# Shaping a nanobody against quinol monooxygenase YgiN

The target was quinol monooxygenase YgiN from Actinomycetes.

Target sequence: MTDGPSSEVLRVVATIPITAEGVAAAGAALAALAAASERDEEGCVGYEVFESTSAPGTFVTIEAWRSVDDMNAHMSTPHVAEAFGVLGPLLAGELGLHTLKPLA

Starting nanobody, numbered sequentially along its chain: EVQLVESGGGVVQPGRSLRLSCAASGFTLSDDIMHWVRQAPGKGLEWIGNIKADGSIDYNPSLKSLVTISRDDSTNTLYLQMNSLRAEDTAIYYCARIHIGDLEEFPGRVEFSWGKGTLVTVSS

Backbone model:
């Protein structure tokens, strides 16, 4: 059973600016978040974490969710709450989140 | 202007019960996802449970028989009732808010807020 083509998948990019002192802890927390999301959530199609090469200390997530409802459920999970508990004190700026519409 | 203030912590004997409060201002509790999380000394964060905008509640399965989450919309206050407290329940307890805008809009916003925590010490 398939959930349709990739054009129905909700694509999300988050930008997470982290203090220089917090980079190691934030990286570990985001890696754990990605792993838990892919392991525990059927609605998680993909969850990848990166650190920007042009803005060191800014982490970027590239996510894919089966539906908007699954992304909303994700935000209620224990692994999100735990990750944000680590990340919150380490933020160097506003966390940005962008849901994406495919253009091609 | 979002503020979360936990209270009700203190020193308590094993086997006793304790009710923690999280007073919220700057937003309406019933509009957002609220979590309780704790951190024991020297350990990572442990999720206790949530209450969602529609009032449904999820609990950490390992704690489900020991805790109850509720909220009082008239006072905009979130509660954590803890029963049969054990030494391993010693921790700083935090309430946390996750606000999810309509993720179909561009750009979408997710905001999170944490309280400063309240210390519970379970000691004989």

All structures and binding outcomes here were computational predictions, and none was measured.

## CDR3 and the patch around target Phe84

The first mutant changed the binder's glutamate 105 to leucine and phenylalanine 112 to aspartate, both in the CDR3 loop. Glu105 had grazed target Thr99, while Phe112 had rested against target Phe84 and Leu95. Predicted binding was greatly reduced, and the starting design remained the baseline. No reliable pose emerged, plausibly because burying a carboxylate among hydrophobic side chains is costly.

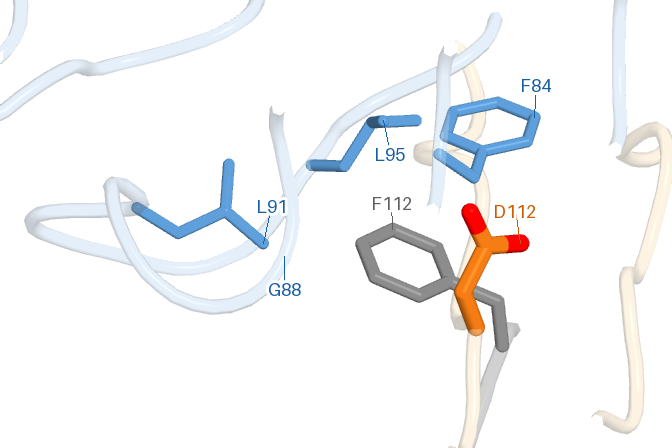
Phenylalanine 112 (gray) to aspartate (orange), overlaid on the earlier pose, with target Phe84 and Leu95 in blue. Here and below, any dashes link polar atoms that lie close in one sampled model; the description keeps to bonds found in a majority of the models.

Next came glycine 108 to alanine and phenylalanine 112 to leucine. Gly108, also in CDR3, had shared a backbone hydrogen bond with target Leu97. The pair was computed to be favorable and became the baseline. Ala108 kept that bond, and Leu112 touched only target Phe84. Binder Ile98 shifted from target Met75 to Phe84, and binder Phe106 and Pro107 reached target His98. Alanine may have steadied the loop, although neither mutation was tested alone.

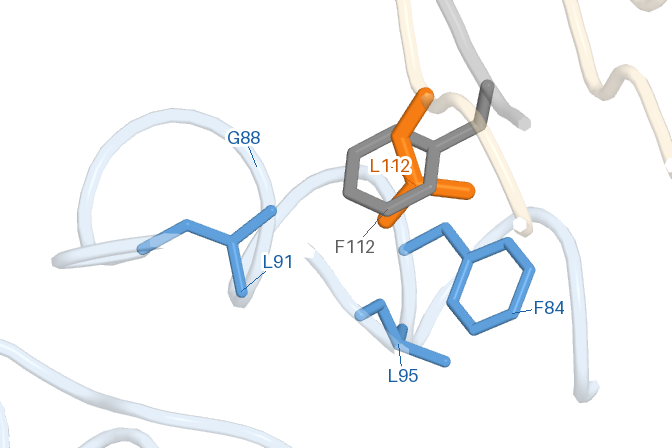
Phenylalanine 112 to leucine, with target Phe84, Leu91 and Leu95.

The third mutant combined isoleucine 33 to histidine in CDR1 with arginine 109 to lysine and leucine 112 to phenylalanine in CDR3. The old residues had contacted target Met75, Glu94 and Phe84, respectively. Predicted binding improved, and all three mutations entered the baseline. His33 added a hydrogen bond to target Ser76, Lys109 preserved a salt bridge to target Glu94, and Phe112 spread across target Phe84, Leu87, Gly88 and Leu91. Either the polar bond or the broader packing could have helped.

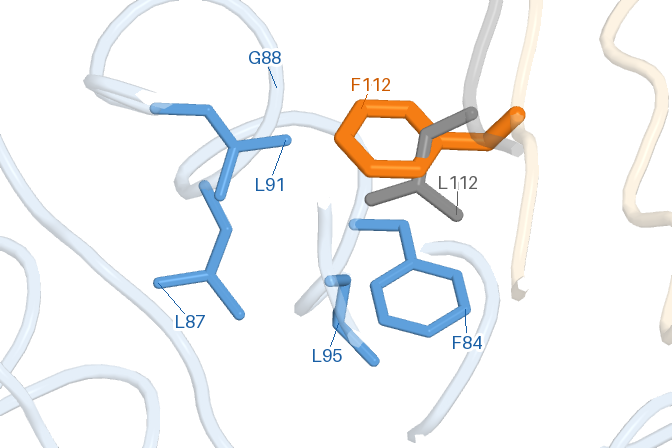
Leucine 112 to phenylalanine, with target Phe84, Leu87, Gly88 and Leu91.

Proline 107 to glycine and lysine 109 to tyrosine followed. Pro107 had lain against target Gly96 and His98, and Lys109 had paired with target Glu94. This mutant was expected to be a much weaker binder and was dropped. It could not be placed reliably, perhaps because the loop lost both a rigid residue and a complementary charge.

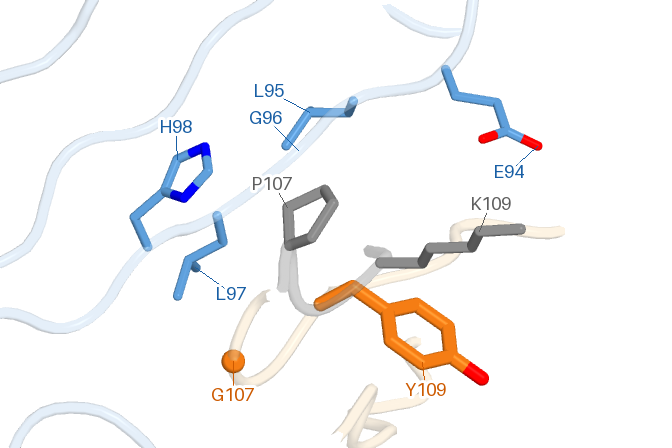
Proline 107 to glycine and lysine 109 to tyrosine, overlaid on the earlier pose beside target Glu94 through His98.

Leucine 103 to isoleucine altered a CDR3 contact with target Met71, and phenylalanine 112 to leucine revisited the target's Phe84 patch. Predicted binding was reduced, so the baseline stood. Ile103 only brushed the target, and Leu112 retained just target Phe84. Thinner packing was a likely cause, although Leu112 had earlier appeared in a favorable pair.

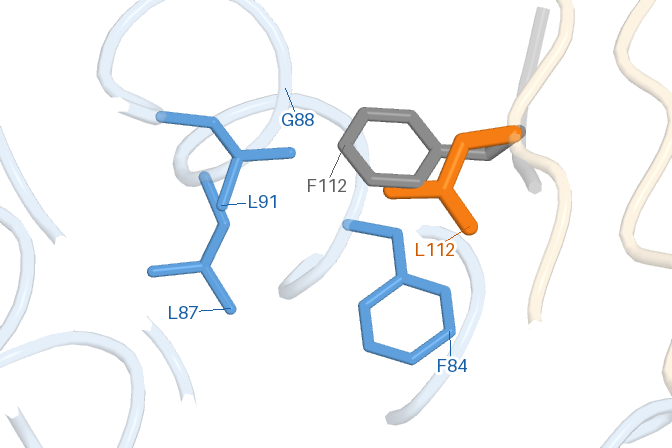
Phenylalanine 112 to leucine, with target Phe84, Leu87 and Leu91.

## The helical face around target Met75

The next mutant carried histidine 33 to leucine, leucine 103 to isoleucine and lysine 109 to arginine. His33 had hydrogen-bonded to target Ser76, while the others had met target Met71 and Glu94. The set was computed to be unfavorable and was discarded. Arg109 kept the salt bridge, and the Ile103 backbone bonded to target Thr99. Leu33 touched target Met75 and Ser76 without a hydrogen bond, and binder His35 lost its bond to the target Met75 backbone, suggesting that this spot needed polar partners.

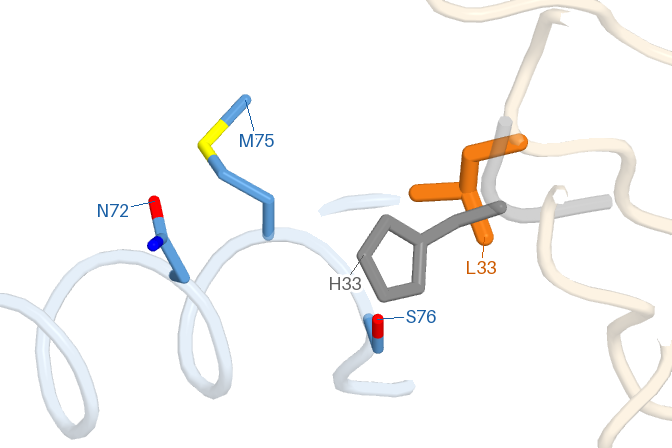
Histidine 33 to leucine, with target Asn72, Met75 and Ser76.

In CDR3, isoleucine 98 to tryptophan was paired with alanine 108 to leucine. Ile98 had touched target Met75 and Phe84, and Ala108 had bonded to target Leu97. These mutations were expected to reduce affinity sharply and were not kept. Trp98 additionally reached target Val80 and Ala81, but Leu108 lost the backbone bond, and binder His35 and Trp47 lost hydrogen bonds too. The added bulk may have pushed polar partners out of alignment.

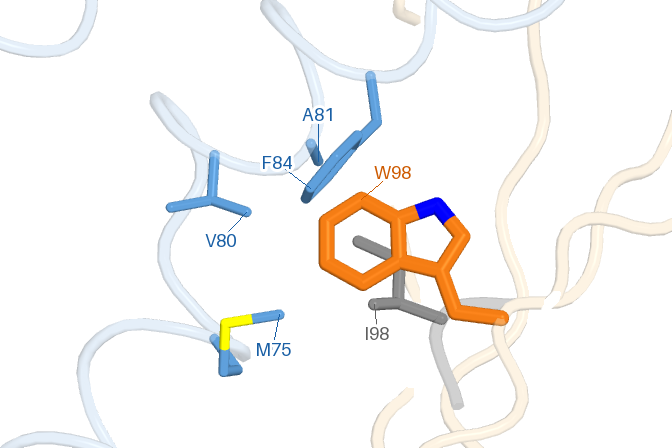
Isoleucine 98 to tryptophan, with target Met75, Val80, Ala81 and Phe84.

Leucine 103 to valine, phenylalanine 106 to tyrosine and phenylalanine 112 to tryptophan changed the CDR3 residues lying on target Met71, His98 and the Phe84 patch. Predicted binding fell far below the baseline. Val103 moved to target Thr99, Tyr106 stayed on His98, and Trp112 reached target Leu95. Binder Val110, however, lost its backbone bond to that leucine, so the larger ring may have displaced the loop.

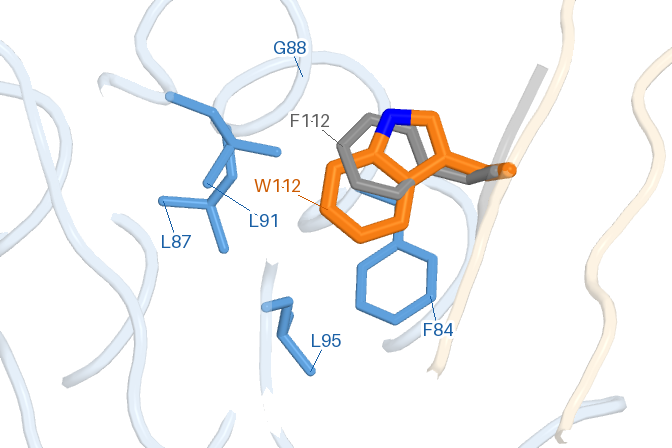
Phenylalanine 112 to tryptophan, with target Phe84, Leu91 and Leu95.

Another CDR3 mutant joined isoleucine 100 to tyrosine, lysine 109 to histidine and valine 110 to serine. Ile100 had touched target Met75, Lys109 target Glu94, and Val110 target Phe84, Leu95 and Leu97. The combination was computed to be strongly unfavorable and was set aside. No dependable pose was found, but serine would be a poor match for that hydrophobic cluster, and mostly neutral histidine a poor partner for glutamate.

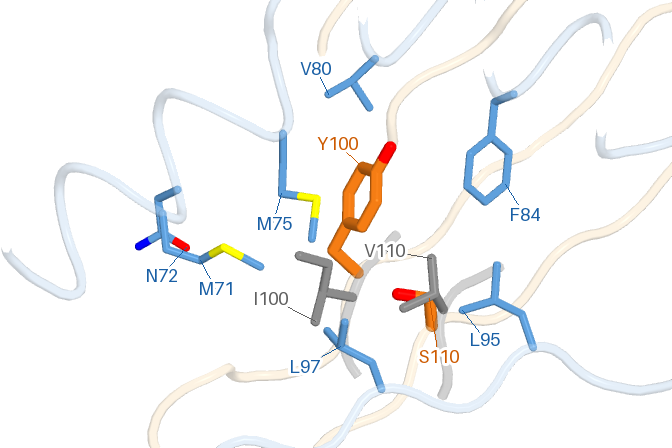
Valine 110 to serine and isoleucine 100 to tyrosine, with target Met75, Phe84, Leu95 and Leu97.

## The target strand from Gly96 to Thr99

Phenylalanine 106 to glutamine and alanine 108 to valine replaced residues resting on target His98 and Leu97. A weaker binder was expected, leaving the baseline in place. Gln106 hydrogen-bonded to target His98 and Thr99, and Val108 kept its backbone bond. Yet binder Val110 and His33 lost their bonds to target Leu95 and Ser76. The new bonds, which must compete with water, apparently did not repay those losses.

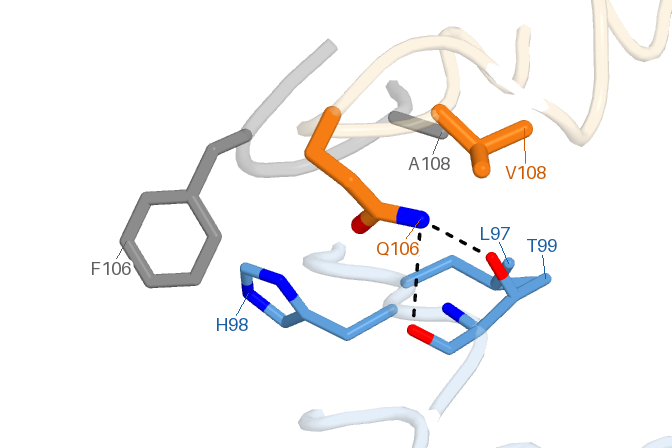
Alanine 108 to valine and phenylalanine 106 to glutamine, with target Leu97, His98 and Thr99.

Asparagine 50 to leucine, in CDR2, came with alanine 108 to valine and valine 110 to tyrosine. Asn50 had bonded to the backbone of target Ser76, and the others to those of target Leu97 and Leu95. Predicted binding dropped steeply, and the mutant was rejected. It had no trustworthy pose. Leucine's side chain cannot hydrogen-bond, and tyrosine may have overfilled valine's space.

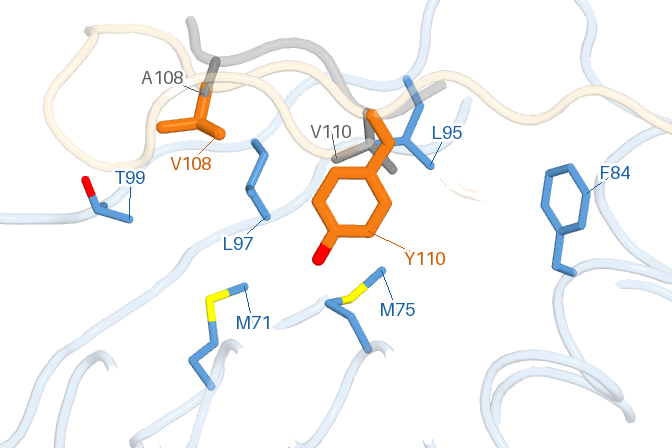
Valine 110 to tyrosine and alanine 108 to valine, with target Phe84, Leu95 and Leu97.

Isoleucine 98 to valine altered a contact with target Met75 and Phe84, while proline 107 to threonine altered one with target Gly96 and His98. The pair was expected to reduce affinity and was not retained. Val98 no longer reached Phe84. Thr107 hydrogen-bonded to His98, but the binder lost its Lys109 salt bridge and Val110 backbone bond, consistent with proline having held the loop in register.

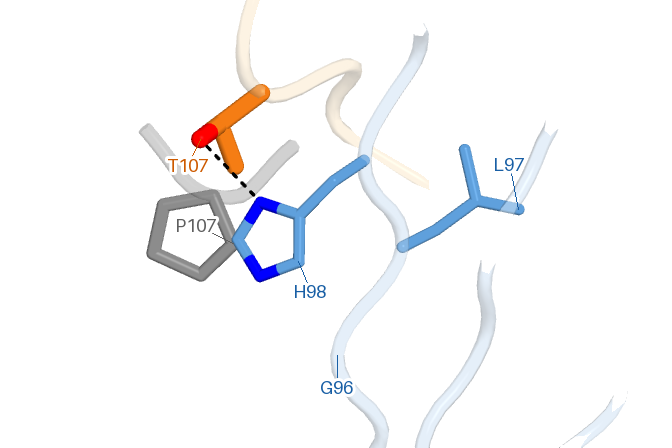
Proline 107 to threonine, with target Gly96, Leu97 and His98.

Leucine 103 to asparagine, phenylalanine 106 to leucine and lysine 109 to valine changed the partners of target Met71, His98 and Glu94. The result was computed to be far less favorable than the baseline. Asn103 and Val109 made no lasting contact, and Leu106 merely skimmed target Thr99. The loop had probably lost too much support at once.

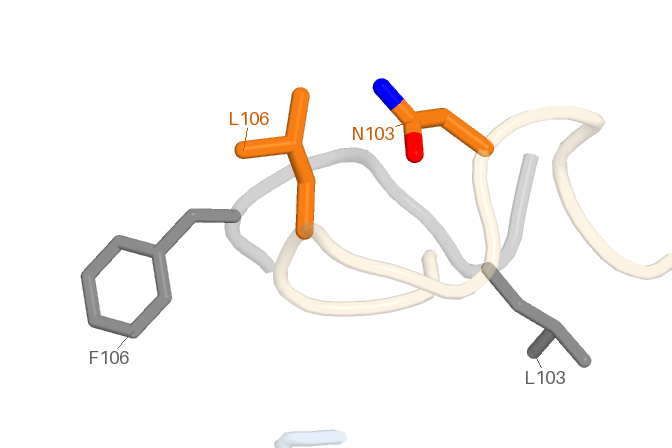
Leucine 103 to asparagine and phenylalanine 106 to leucine, with the old binder overlaid on the new pose.

## Contacts spanning the helices and the strand

Histidine 33 to isoleucine, alanine 108 to glycine and lysine 109 to threonine replaced residues bonded to target Ser76, Leu97 and Glu94. Predicted binding was reduced, and the baseline held. Ile33 touched Ser76 without bonding to it, while Gly108 and Thr109 had no persistent partners. The loss of these polar links was a likely explanation.

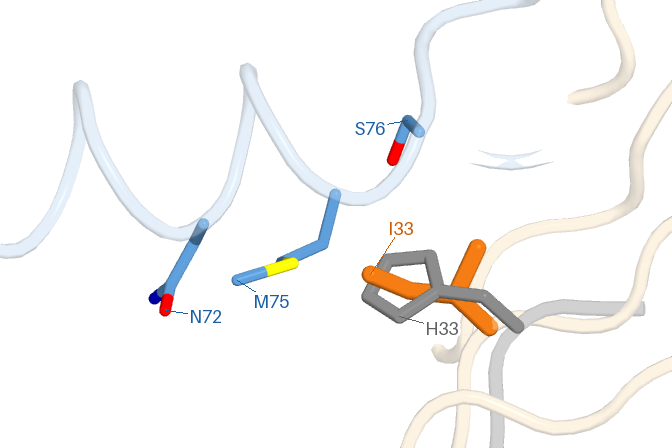
Histidine 33 to isoleucine, with target Asn72, Met75 and Ser76.

Lysine 52 to arginine, in CDR2, accompanied alanine 108 to glycine and phenylalanine 112 to valine. The old residues had met target Ser76, Leu97 and the Phe84 patch. This mutant was expected to bind much more weakly and was abandoned. Arg52 still touched Ser76 and Gly108 kept the backbone bond, but Val112 reached only Phe84, and binder Trp47 and Val110 lost backbone bonds. A smaller anchor on a looser loop may have been responsible.

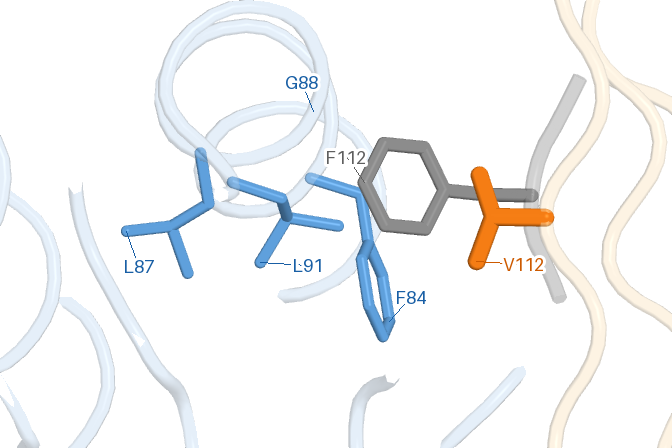
Phenylalanine 112 to valine, with target Phe84, Leu87 and Leu91.

Histidine 35 to tyrosine, in CDR1, was combined with valine 110 to serine and phenylalanine 112 to arginine. His35 had contacted target Met75, Ser76 and Ala81, and the other two had shared target Phe84. Predicted binding was severely reduced, so nothing was carried forward. No convincing pose formed, plausibly because polar and charged groups had replaced the cover for a hydrophobic surface.

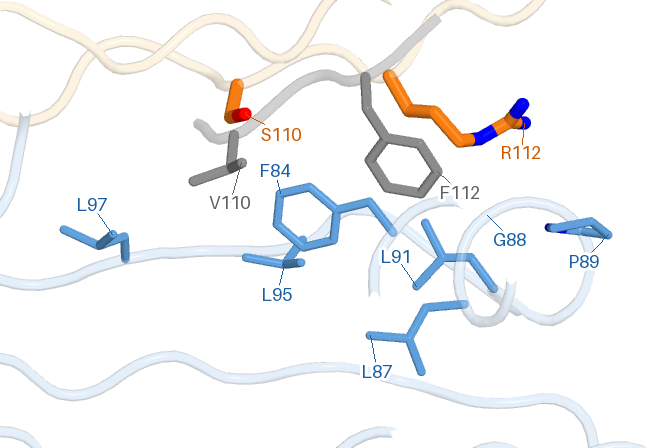
Phenylalanine 112 to arginine and valine 110 to serine, overlaid on the earlier pose near target Phe84, Leu91 and Leu95.

Lysine 52 to asparagine, leucine 103 to serine and phenylalanine 106 to leucine changed contacts with target Ser76, Met71 and His98. The set was computed to be highly unfavorable and was dropped. Its placement was too uncertain for contacts to explain why, though all three side chains had become smaller.

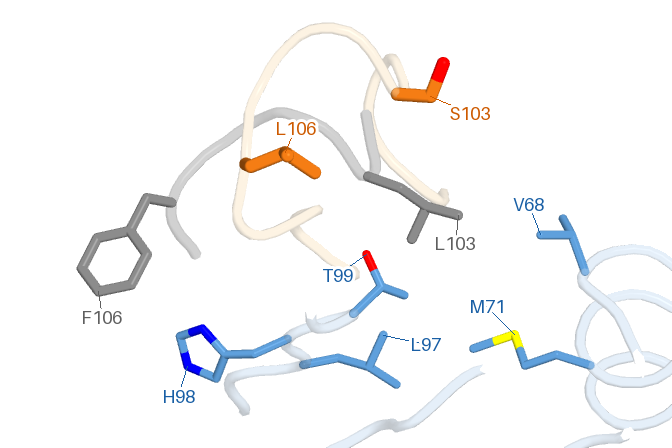
Leucine 103 to serine and phenylalanine 106 to leucine, with target Val68, Met71 and His98.

Lysine 52 to arginine was then paired with isoleucine 100 to leucine. Lys52 had leaned on target Ser76, and Ile100 on target Met75. The pair was expected to enhance affinity and became the baseline. Arg52 stayed on Ser76, while Leu100 spanned target Met71 and Met75. Binder Ile98 gained target Val80, and binder Leu103 gained target Thr99. Leucine's shape may have suited the methionines better, though its effect was not separated from arginine's.

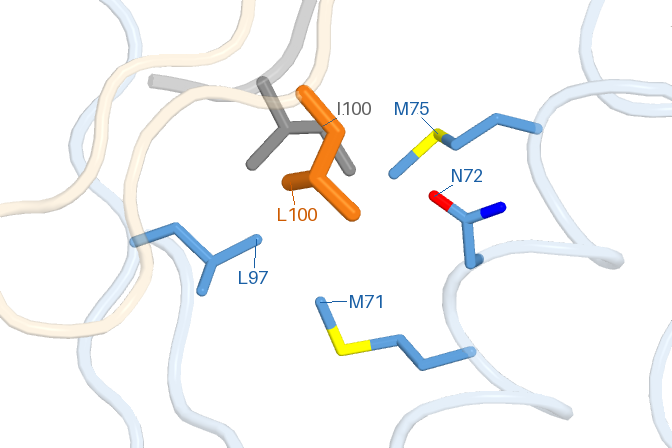
Isoleucine 100 to leucine, with target Met71, Asn72, Met75 and Leu97.

## The whole interface

That last mutant was the best design, with predicted binding far better than at the start. It carried isoleucine 33 to histidine, lysine 52 to arginine, isoleucine 100 to leucine, glycine 108 to alanine and arginine 109 to lysine.

Final sequence: EVQLVESGGGVVQPGRSLRLSCAASGFTLSDDHMHWVRQAPGKGLEWIGNIRADGSIDYNPSLKSLVTISRDDSTNTLYLQMNSLRAEDTAIYYCARIHLGDLEEFPAKVEFSWGKGTLVTVSS

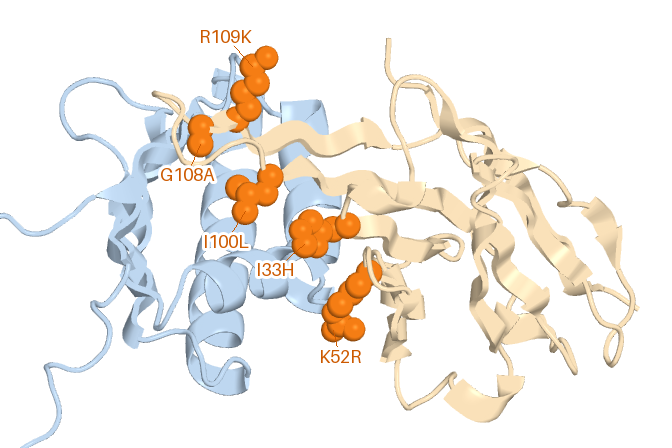
The final complex, with the target pale blue, the binder pale orange and side chains that differ from the start as orange spheres.

The predictions favored medium-sized hydrophobic side chains at binder positions 98, 100, 103 and 110, covering target Met71, Met75, Phe84 and Leu97. Phenylalanine at binder position 112 completed that surface, with framework Leu45, Trp47 and Trp114 on the neighboring helical face. Around target Ser76, they favored hydrogen-bonding side chains: binder His33, His35 and Asn50.

Along the target strand, the preferred binder had Phe106 and Pro107 against target His98, and a small Ala108 bonded to the backbone of target Leu97. Lysine or arginine at binder position 109 also appeared useful, although the salt bridge to target Glu94 was not among the final model's contacts.

Because mutations always came in groups, these preferences remained inferences. The predictions argued against charge at binder position 112, small polar residues at 103 or 110, extra bulk at 98, 108, 110 or 112, and replacing Pro107. Mutants that gained side-chain contacts while giving up backbone hydrogen bonds were repeatedly predicted to bind more weakly.